Editing an antibody Fv against a four helix bundle protein

The starting design was an antibody Fv set against the helices of a four helix bundle protein from a Planctomycetota bacterium. However plausible, the structures and binding effects described here are predictions, not measurements.

Target sequence: MRFEELRVWQEARKLVRDVHVALKHLRNDAGLGDQMRRAAISVVSNIAEGNDRGTSREFRQFLIIARGSCGELRAQLYVASDLGYLDEGRFTELTTQASVLSKMLSAFIASLTKQ

Starting design: VH: DVQLQESGPSLVKPSQTLSLTCSVTGDSITNDFWSWIRKFPGNRLEYMGYVYPNGDTDYNPSLKSRISITRDTSKNQYYLDLNSVTTEDTATYYCANLDNDYWGQGTLVTVSA VL: DIVLTQSPATLSVTPGNSVSLSCRASQSVFKVLHWYQQKSHESPRLLIKFASTLVSGIPSRFSGSGSGTDFTLSINSVETEDFGMYFCQQSLLSPQTFGGGTKLEIK

The two are predicted to dock like this:
């Protein structure tokens, strides 16, 4: 299985692009933009690594990490909005996208549990 | 409760654009991903594509050059445009959100001269 | 694309008997496979999610099993309301795909 075929990876990849686009003009932000970009990249990177580790147990472990990074990004989006770095429309779009991705990750993680 | 309803023409001529509307009530379309699915006369189901919370789209590669999914968040509606239709596009079209098991009633669109 | 092959194409059964419907994926989808029922003139309805999780409100006579490439939907003691089409669907890999369906009909 190639990670490029995974829906959850494709959604994470799009989230990275959307975060970068939303933050491309951000200046004097005390490093928040860099942290948000790193959190978004961590989501996509952990999904790919978990897939390539070759076992369901390891895949599940990396998906849990990816979900954690998705939650970190979602929290940072609130901070960026509070500080005026994102307008309300951009904030709503990105937090919804991150929340849906987190739900997809949770469902996939649950599917890897032995029954 | 969330409800989806398709609307649009039931007959479209070959080479024209098939255009459908999905009206969503009970939730904002900015809160999830929304899709179009079609069922051909032989009961084959095809996932056509979906629209993101931010308006971006993903399309089934088999339709990529012909399909457009758009939305109007002020009307809480999303749309399907399928260009250059042939009789092979005759199907029942559903708006749906599979993750939550939301389906419209479906609308039969016949492509015929 | 992931091909989901359902068998048999048609299954005739007397009400009260039990049946099993098969879905085979062309590559592993883990447990990210779902079962839908569609009766004539109705929209599809989700029965089983993630291979084996019964959806709230679906009768307990429905059950699902399997993982990887081989999946089964079981109906214990078929009732007259159960006749119709059954589809499996995978949501792990893009594009999402459906099986060709199994028609459950009265014998």
């Amino acid at each position: 299985m190639r990670f490029e075929e995974l829906r959850v990876w494709q959604e994470a990849r799009k989230l990275v692009r959307d975060v970068h686009v939303a933050l491309k003009h951000l200046r004097n932000d005390a490093g928040l933009g860099d942290q948000m970009r790193r959190a978004a990249i961590s989501v996509v990177s952990n999904i790919a690594e978990g897939n390539d580790r070759g076992t369901s147990r390891e895949f599940r472990q990396f998906l849990i990490i990816a979900r954690g990074s998705c939650g970190e990004l979602r929290a940072q989006l609130y901070v960026a909005s509070d500080l005026g770095y994102l307008d309300e429309g951009r904030f709503t779009e990105l937090t919804t996208q991150a929340s849906v991705l987190s739900k997809m990750l949770s469902a996939f993680i649950a599917s890897l549990t032995k029954q | 409760d969330v409800q989806l309803q398709e609307s649009g023409p039931s007959l479209v001529k070959p080479s024209q654009t098939l255009s459908l509307t999905c009206s969503v009530t009970g939730d904002s379309i900015t809160n999830d991903f929304w899709s179009w699915i079609r069922k051909f006369p032989g009961n084959r189901l095809e996932y056509m594509g979906y629209v993101y919370p931010n308006g971006d789209t993903d399309y089934n590669p088999s339709l990529k050059s012909r399909i457009s999914i758009t939305r109007d968040t002020s009307k809480n509606q999303y749309y399907l445009d399928l260009n250059s239709v042939t009789t092979e596009d005759t199907a029942t079209y559903y708006c749906a959100n599979l993750d939550n098991d939301y389906w419209g009633q479906g609308t039969l669109v016949t492509v015929s001269a | 694309d992931i091909v989901l092959t359902q068998s048999p194409a048609t299954l005739s059964v007397t009400p009260g008997n039990s049946v099993s419907l098969s879905c085979r994926a062309s590559q592993s989808v883990f447990k990210v496979l779902h079962w839908y029922q569609q009766k004539s003139h109705e929209s599809p309805r989700l029965l089983i999610k993630f291979a084996s999780t019964l959806v709230s409100g679906i009768p307990s006579r429905f059950s699902g099993s399997g993982s990887g490439t081989d999946f089964t939907l079981s109906i214990n003691s078929v009732e007259t309301e159960d006749f119709g089409m059954y589809f499996c669907q995978q949501s792990l890999l893009s594009p999402q795909t459906f099986g060709g369906g199994t028609k459950l009909e009265i014998k």

Binder residues are marked HC (heavy chain) or LC (light chain) and numbered sequentially along each chain, not by an antibody scheme. Unmarked residues are the target's.

LC Phe30, LC Val32 and LC Leu92 together covered a hydrophobic patch formed by Met1, Leu6, Phe59, Phe108 and Leu112. The LC CDR3 backbone hydrogen-bonded to the backbone of Glu5 and Arg7. HC Phe33 rested on Val100, and HC CDR2 faced the charged Glu11, Lys14 and Asp18.

Round 1 combined HC Y52S and LC S94A, and the bottom line was improved predicted binding. HC Tyr52 had lain against Glu11 and Lys14 and hydrogen-bonded to both, whereas serine made no lasting contact. In CDR3, LC Ala94 gave up a hydrogen bond to Gln10 but kept the backbone bond to Glu5. The lost contacts were apparently dispensable, though they did not explain the gain. Both edits entered the parent sequence, the best design so far.

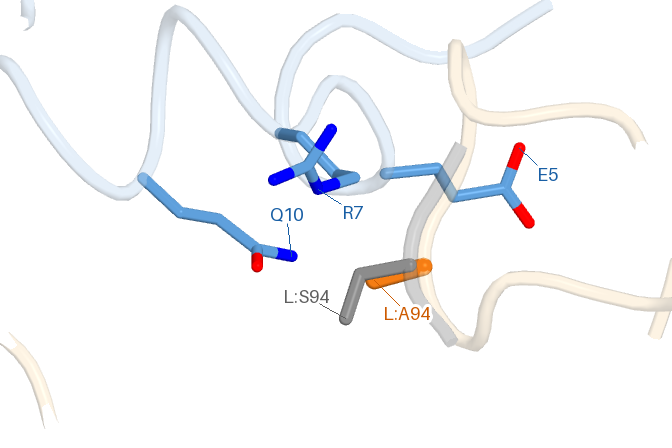
LC S94A beside target Glu5, Arg7 and Gln10, with the old side chain gray, the new one orange and target residues blue. Here and below, any dashes link polar atoms that lie close in one sampled model; some don't hold up in repeat predictions, and the text doesn't count them.

In round 2, LC F30I was introduced into the parent sequence and produced a loss in predicted binding. In CDR1, isoleucine still touched Met1, Phe59 and Phe108 but no longer reached Leu112. Its shorter, branched side chain may have fitted the patch less well than the ring. The edit was dropped.

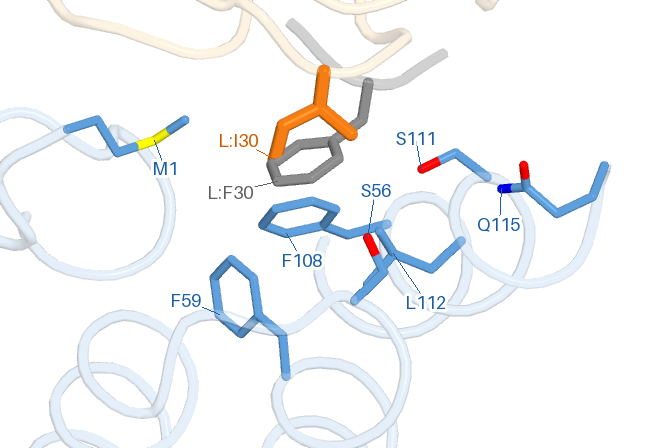
LC F30I among target Met1, Phe59, Phe108 and Leu112.

The round 3 binder, bearing HC F33I and LC Q96E, was predicted to engage the target less tightly than the parent sequence. HC Phe33, in CDR1, had by now spanned Glu11, Val100 and Met104, while isoleucine met only Val100. LC Glu96, in CDR3, added a salt bridge to Arg7. Poorer packing may have outweighed that pairing, but this round did not separate the edits. Neither was kept.

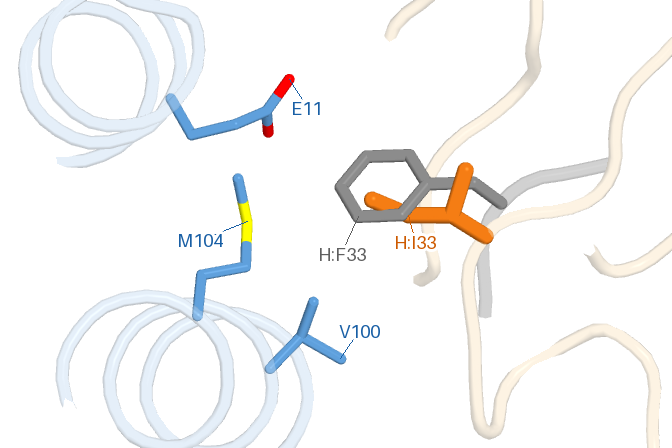
HC F33I with target Glu11, Val100 and Met104.

For round 4, the verdict on LC Q27E with LC A94G was poorer computed binding. LC Gln27, in CDR1, had only grazed Glu5, and glutamate put a like charge beside it. LC Gly94 retained the backbone bond to Glu5. Charge repulsion, a more flexible loop or both could have been responsible, and the pair was discarded.

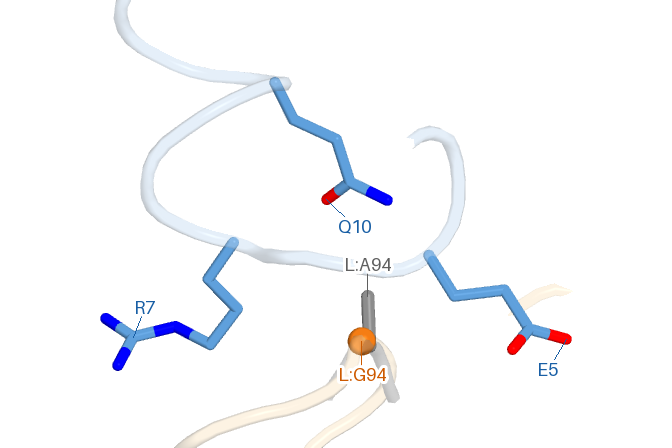
LC A94G near target Glu5, Arg7 and Gln10.

Added in round 5, HC F33L and LC K31D produced no net change in predicted binding. HC Leu33 held Val100 but lost Glu11 and Met104, and LC Asp31 merely brushed Ser111, where lysine had packed. New HC CDR2 contacts with Glu93 and Gln97 may have compensated. The parent sequence stood.

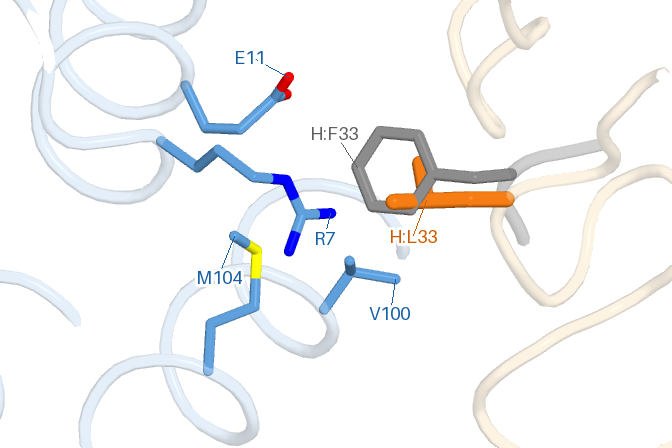
HC F33L with target Arg7, Glu11, Val100 and Met104.

With HC F33S and LC F30N, the round 6 binder was expected to hold the target far less tightly than the parent sequence. HC Ser33 had no stable contact, and LC Asn30 only skimmed the hydrophobic patch. Replacing both rings with small polar groups probably stripped packing from two sites at once, in unknown shares. Both edits were dropped.

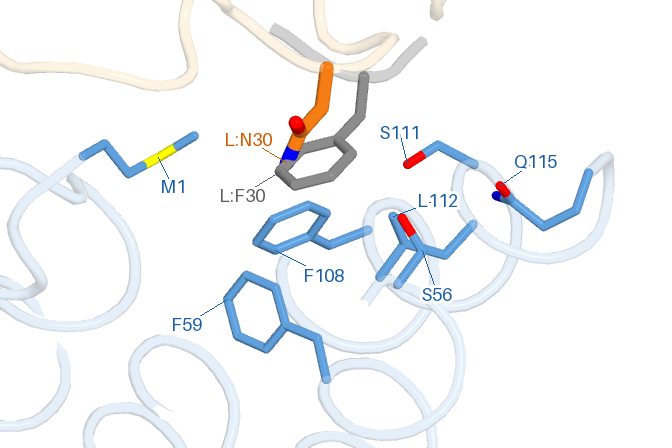
LC F30N among target Met1, Phe59, Phe108 and Leu112.

Round 7 tested LC L92E, and the result was far poorer predicted binding. This CDR3 leucine had nestled against Met1, Leu6 and Phe108 while its backbone bonded to Arg7. The variant could not be placed reliably on the target, so its contacts were unknown. A likely cause was the cost of burying a carboxylate among nonpolar side chains. Leucine stayed.

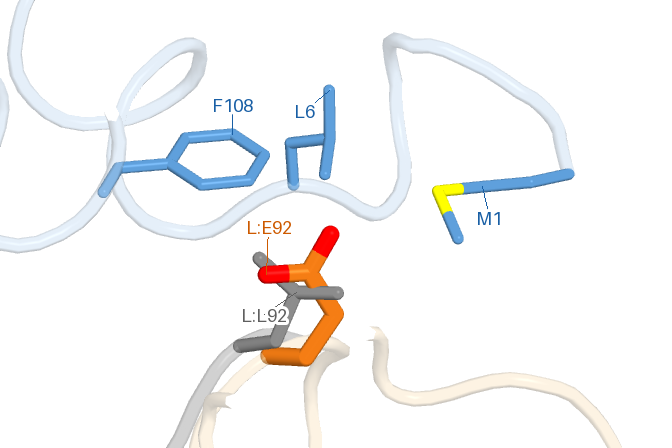
LC L92E laid onto the earlier design's pose, with target Met1, Leu6 and Phe108.

In round 8, introducing HC P53K and LC L93I produced a loss in modelled binding. HC Pro53 had rested on Thr96. Lysine instead reached Glu93 and Gln97 and formed a salt bridge with Asp18, which lost its hydrogen bond to HC Asn54. LC Ile93 touched Met1, Glu5 and Leu6, as leucine had. Losing proline's rigidity or changing the leucine's branching may have cost more than the new contacts repaid. Neither edit was retained.

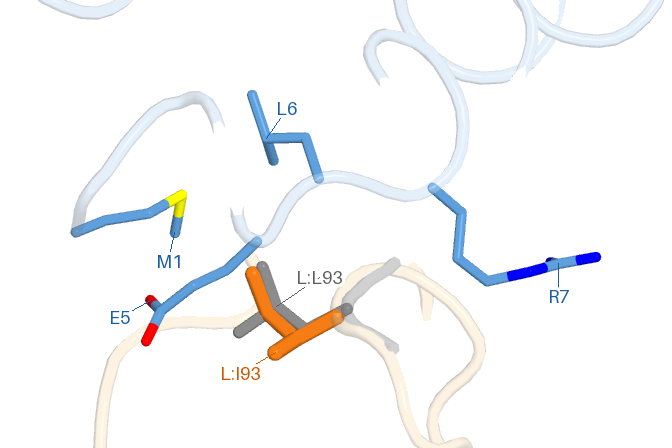
LC L93I beside target Met1, Glu5, Leu6 and Arg7.

The round 9 binder, bearing HC D58T, was predicted to engage the target more tightly than the parent sequence. The CDR2 aspartate had made only glancing contact with Gln10 and Lys14. Threonine hydrogen-bonded to Lys14, and HC Ser52 gained bonds to Glu11 and Lys14, although HC Tyr50 lost its bond to Lys14. Removing a negative charge near Glu11 plausibly let this polar network settle better. The edit was carried forward.

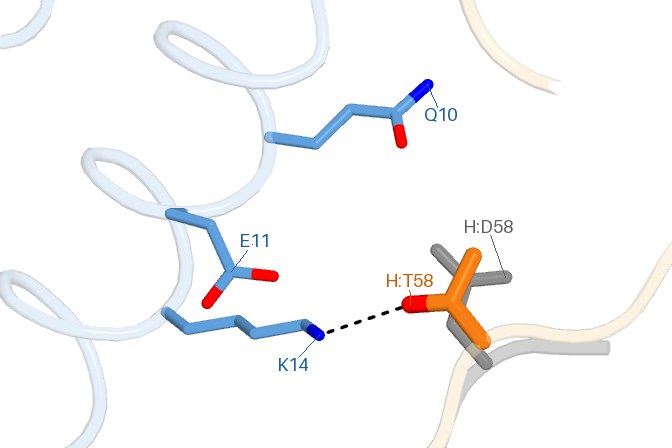
HC D58T with target Gln10, Glu11 and Lys14.

The bottom line on round 10, HC S52Y with LC F30I, was essentially unaffected predicted binding. HC Tyr52 lay against Glu11 and Lys14 but lacked serine's hydrogen bond to Lys14. LC Ile30 lost Met1 and Leu112. Since LC F30I alone had been unfavorable, the tyrosine or the altered parent may have offset it. The pair was not adopted.

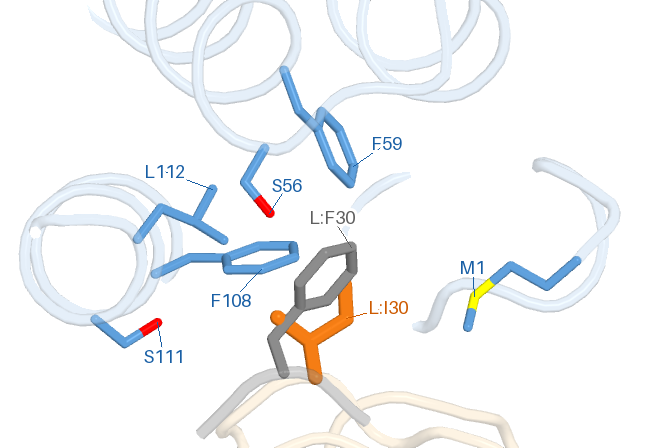
LC F30I with target Met1, Phe59, Phe108 and Leu112.

Placed in the parent sequence in round 11, HC S52Y and LC F30Y produced no net change in computed binding. LC Tyr30 preserved phenylalanine's contacts. HC Tyr52 again traded a hydrogen bond for packing, while HC Phe33 lost Glu11 and Met104, so gains and losses may have cancelled. The parent sequence was unchanged.

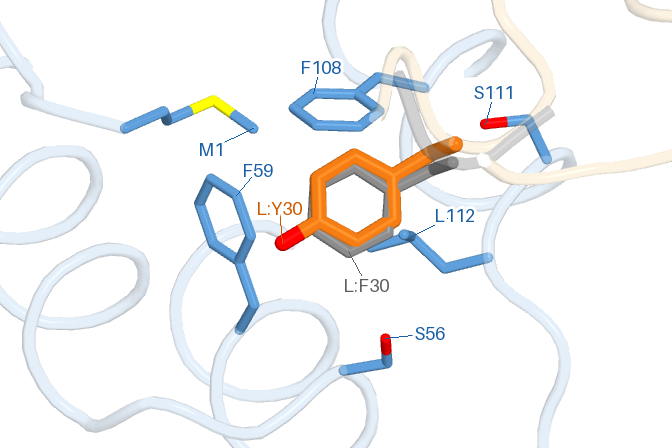
LC F30Y among target Met1, Phe59, Phe108 and Leu112.

Carrying LC Q96E alone, the round 12 binder was modelled to hold the target about as tightly as the parent sequence. Glutamate lay against Arg7, as glutamine had, and added a salt bridge that perhaps only repaid the cost of shedding water. This pointed to HC F33I as the likelier liability in round 3, although the parent differed. Glutamine stayed.

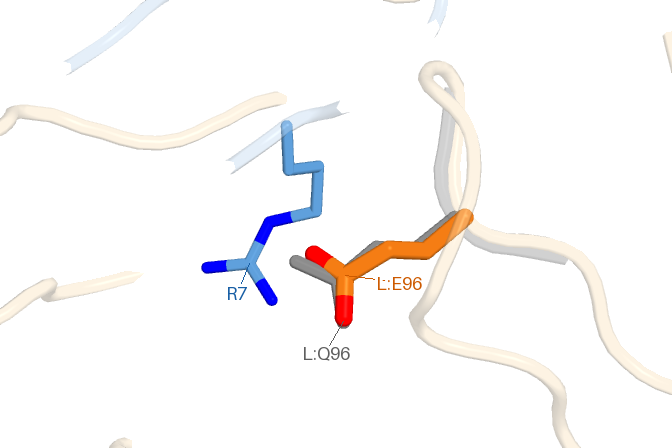
LC Q96E beside target Arg7.

Round 13 paired LC F30Y with LC P95H, and the upshot was improved predicted binding. LC Tyr30 kept Phe59, Phe108 and Leu112 but left Met1. Neither proline nor histidine at LC position 95 made a lasting target contact. Arg7 changed partners, leaving LC Ser91 and LC Gln96 for a salt bridge with HC Asp99. Histidine may have acted indirectly by reshaping LC CDR3, but neither edit was tested alone. Both were carried forward.

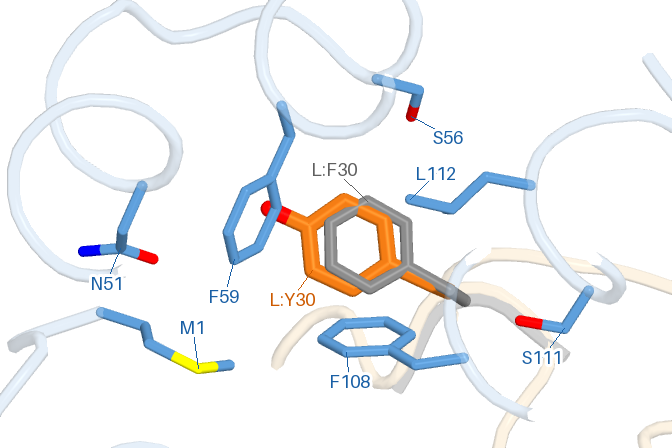
LC F30Y with target Met1, Asn51, Phe59, Phe108 and Leu112.

Introduced in round 14, LC Y30Q produced no appreciable change in predicted binding. Glutamine lost Phe59, stayed against Phe108 and Leu112, and hydrogen-bonded to Ser56. A polar side chain of sufficient reach could apparently stand in for the ring. The parent sequence kept tyrosine.

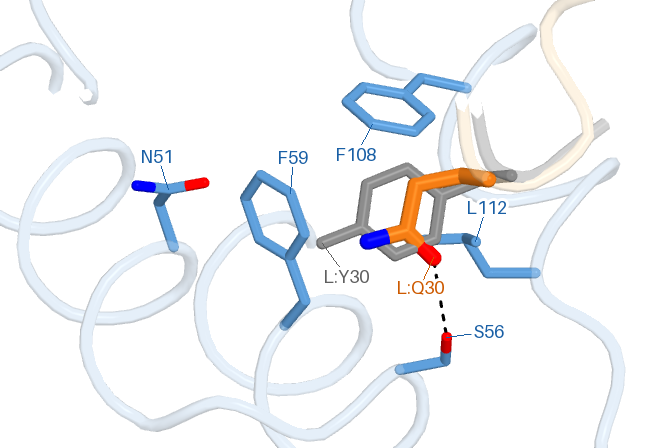
LC Y30Q among target Ser56, Phe59, Phe108 and Leu112.

The round 15 binder, bearing LC S91Q, was expected to engage the target about as tightly as the parent sequence. The CDR3 serine had scarcely reached Arg7, whereas the longer glutamine lay against it. Meanwhile LC Lys31 lost its packing against Lys114, possibly cancelling any benefit. The edit was not kept.

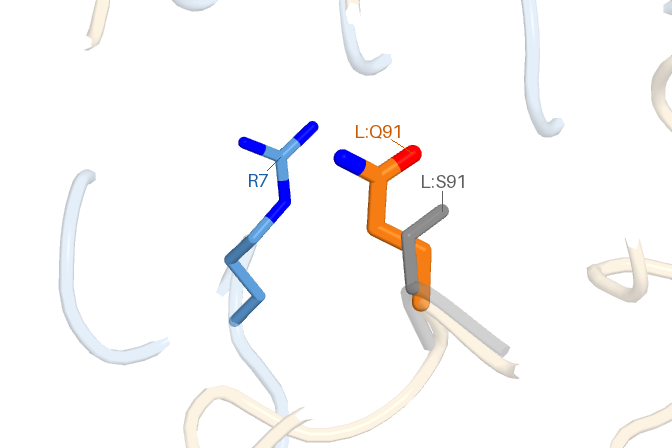
LC S91Q beside target Arg7.

The best design overall came from round 13 and carried HC Y52S, HC D58T, LC F30Y, LC S94A and LC P95H. Its predicted binding was far better than that of the starting design.

Final design: VH: DVQLQESGPSLVKPSQTLSLTCSVTGDSITNDFWSWIRKFPGNRLEYMGYVSPNGDTTYNPSLKSRISITRDTSKNQYYLDLNSVTTEDTATYYCANLDNDYWGQGTLVTVSA VL: DIVLTQSPATLSVTPGNSVSLSCRASQSVYKVLHWYQQKSHESPRLLIKFASTLVSGIPSRFSGSGSGTDFTLSINSVETEDFGMYFCQQSLLAHQTFGGGTKLEIK

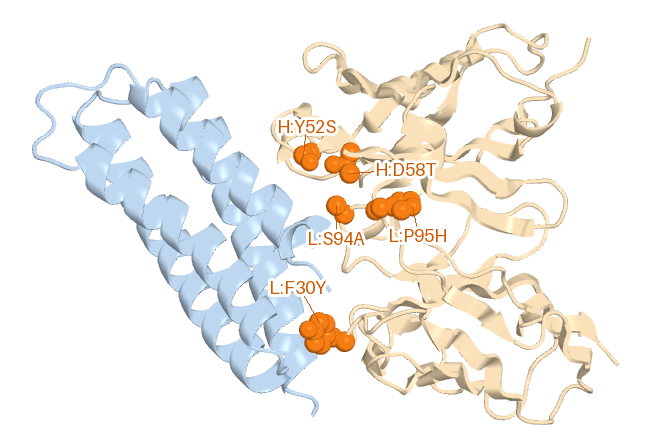
The whole final complex, with the target pale blue, the binder pale orange and side chains that differ from the start as orange spheres.

Against this target, the predictions favored nonpolar cover for the patch around Phe108, most clearly leucine at LC 92, with the LC CDR3 backbone bonded to Glu5 and Arg7. LC 30 suited a side chain long enough to reach Leu112, whether phenylalanine, tyrosine or glutamine. HC 33 suited phenylalanine over Val100 and Met104, with leucine tolerated in one pairing. Facing Glu11 and Lys14, neutral hydrogen-bonding groups fared well: threonine at HC 58 and serine or tyrosine at HC 52. Alanine at LC 94 and histidine at LC 95 were each supported only as part of a pair.

The predictions argued strongly against a negative charge at LC 92 and against small polar residues at both HC 33 and LC 30. They also leaned against isoleucine at those two sites, an acid near Glu5 combined with glycine at LC 94, and lysine at HC 53 combined with isoleucine at LC 93. An added salt bridge was not in itself enough to improve predicted binding.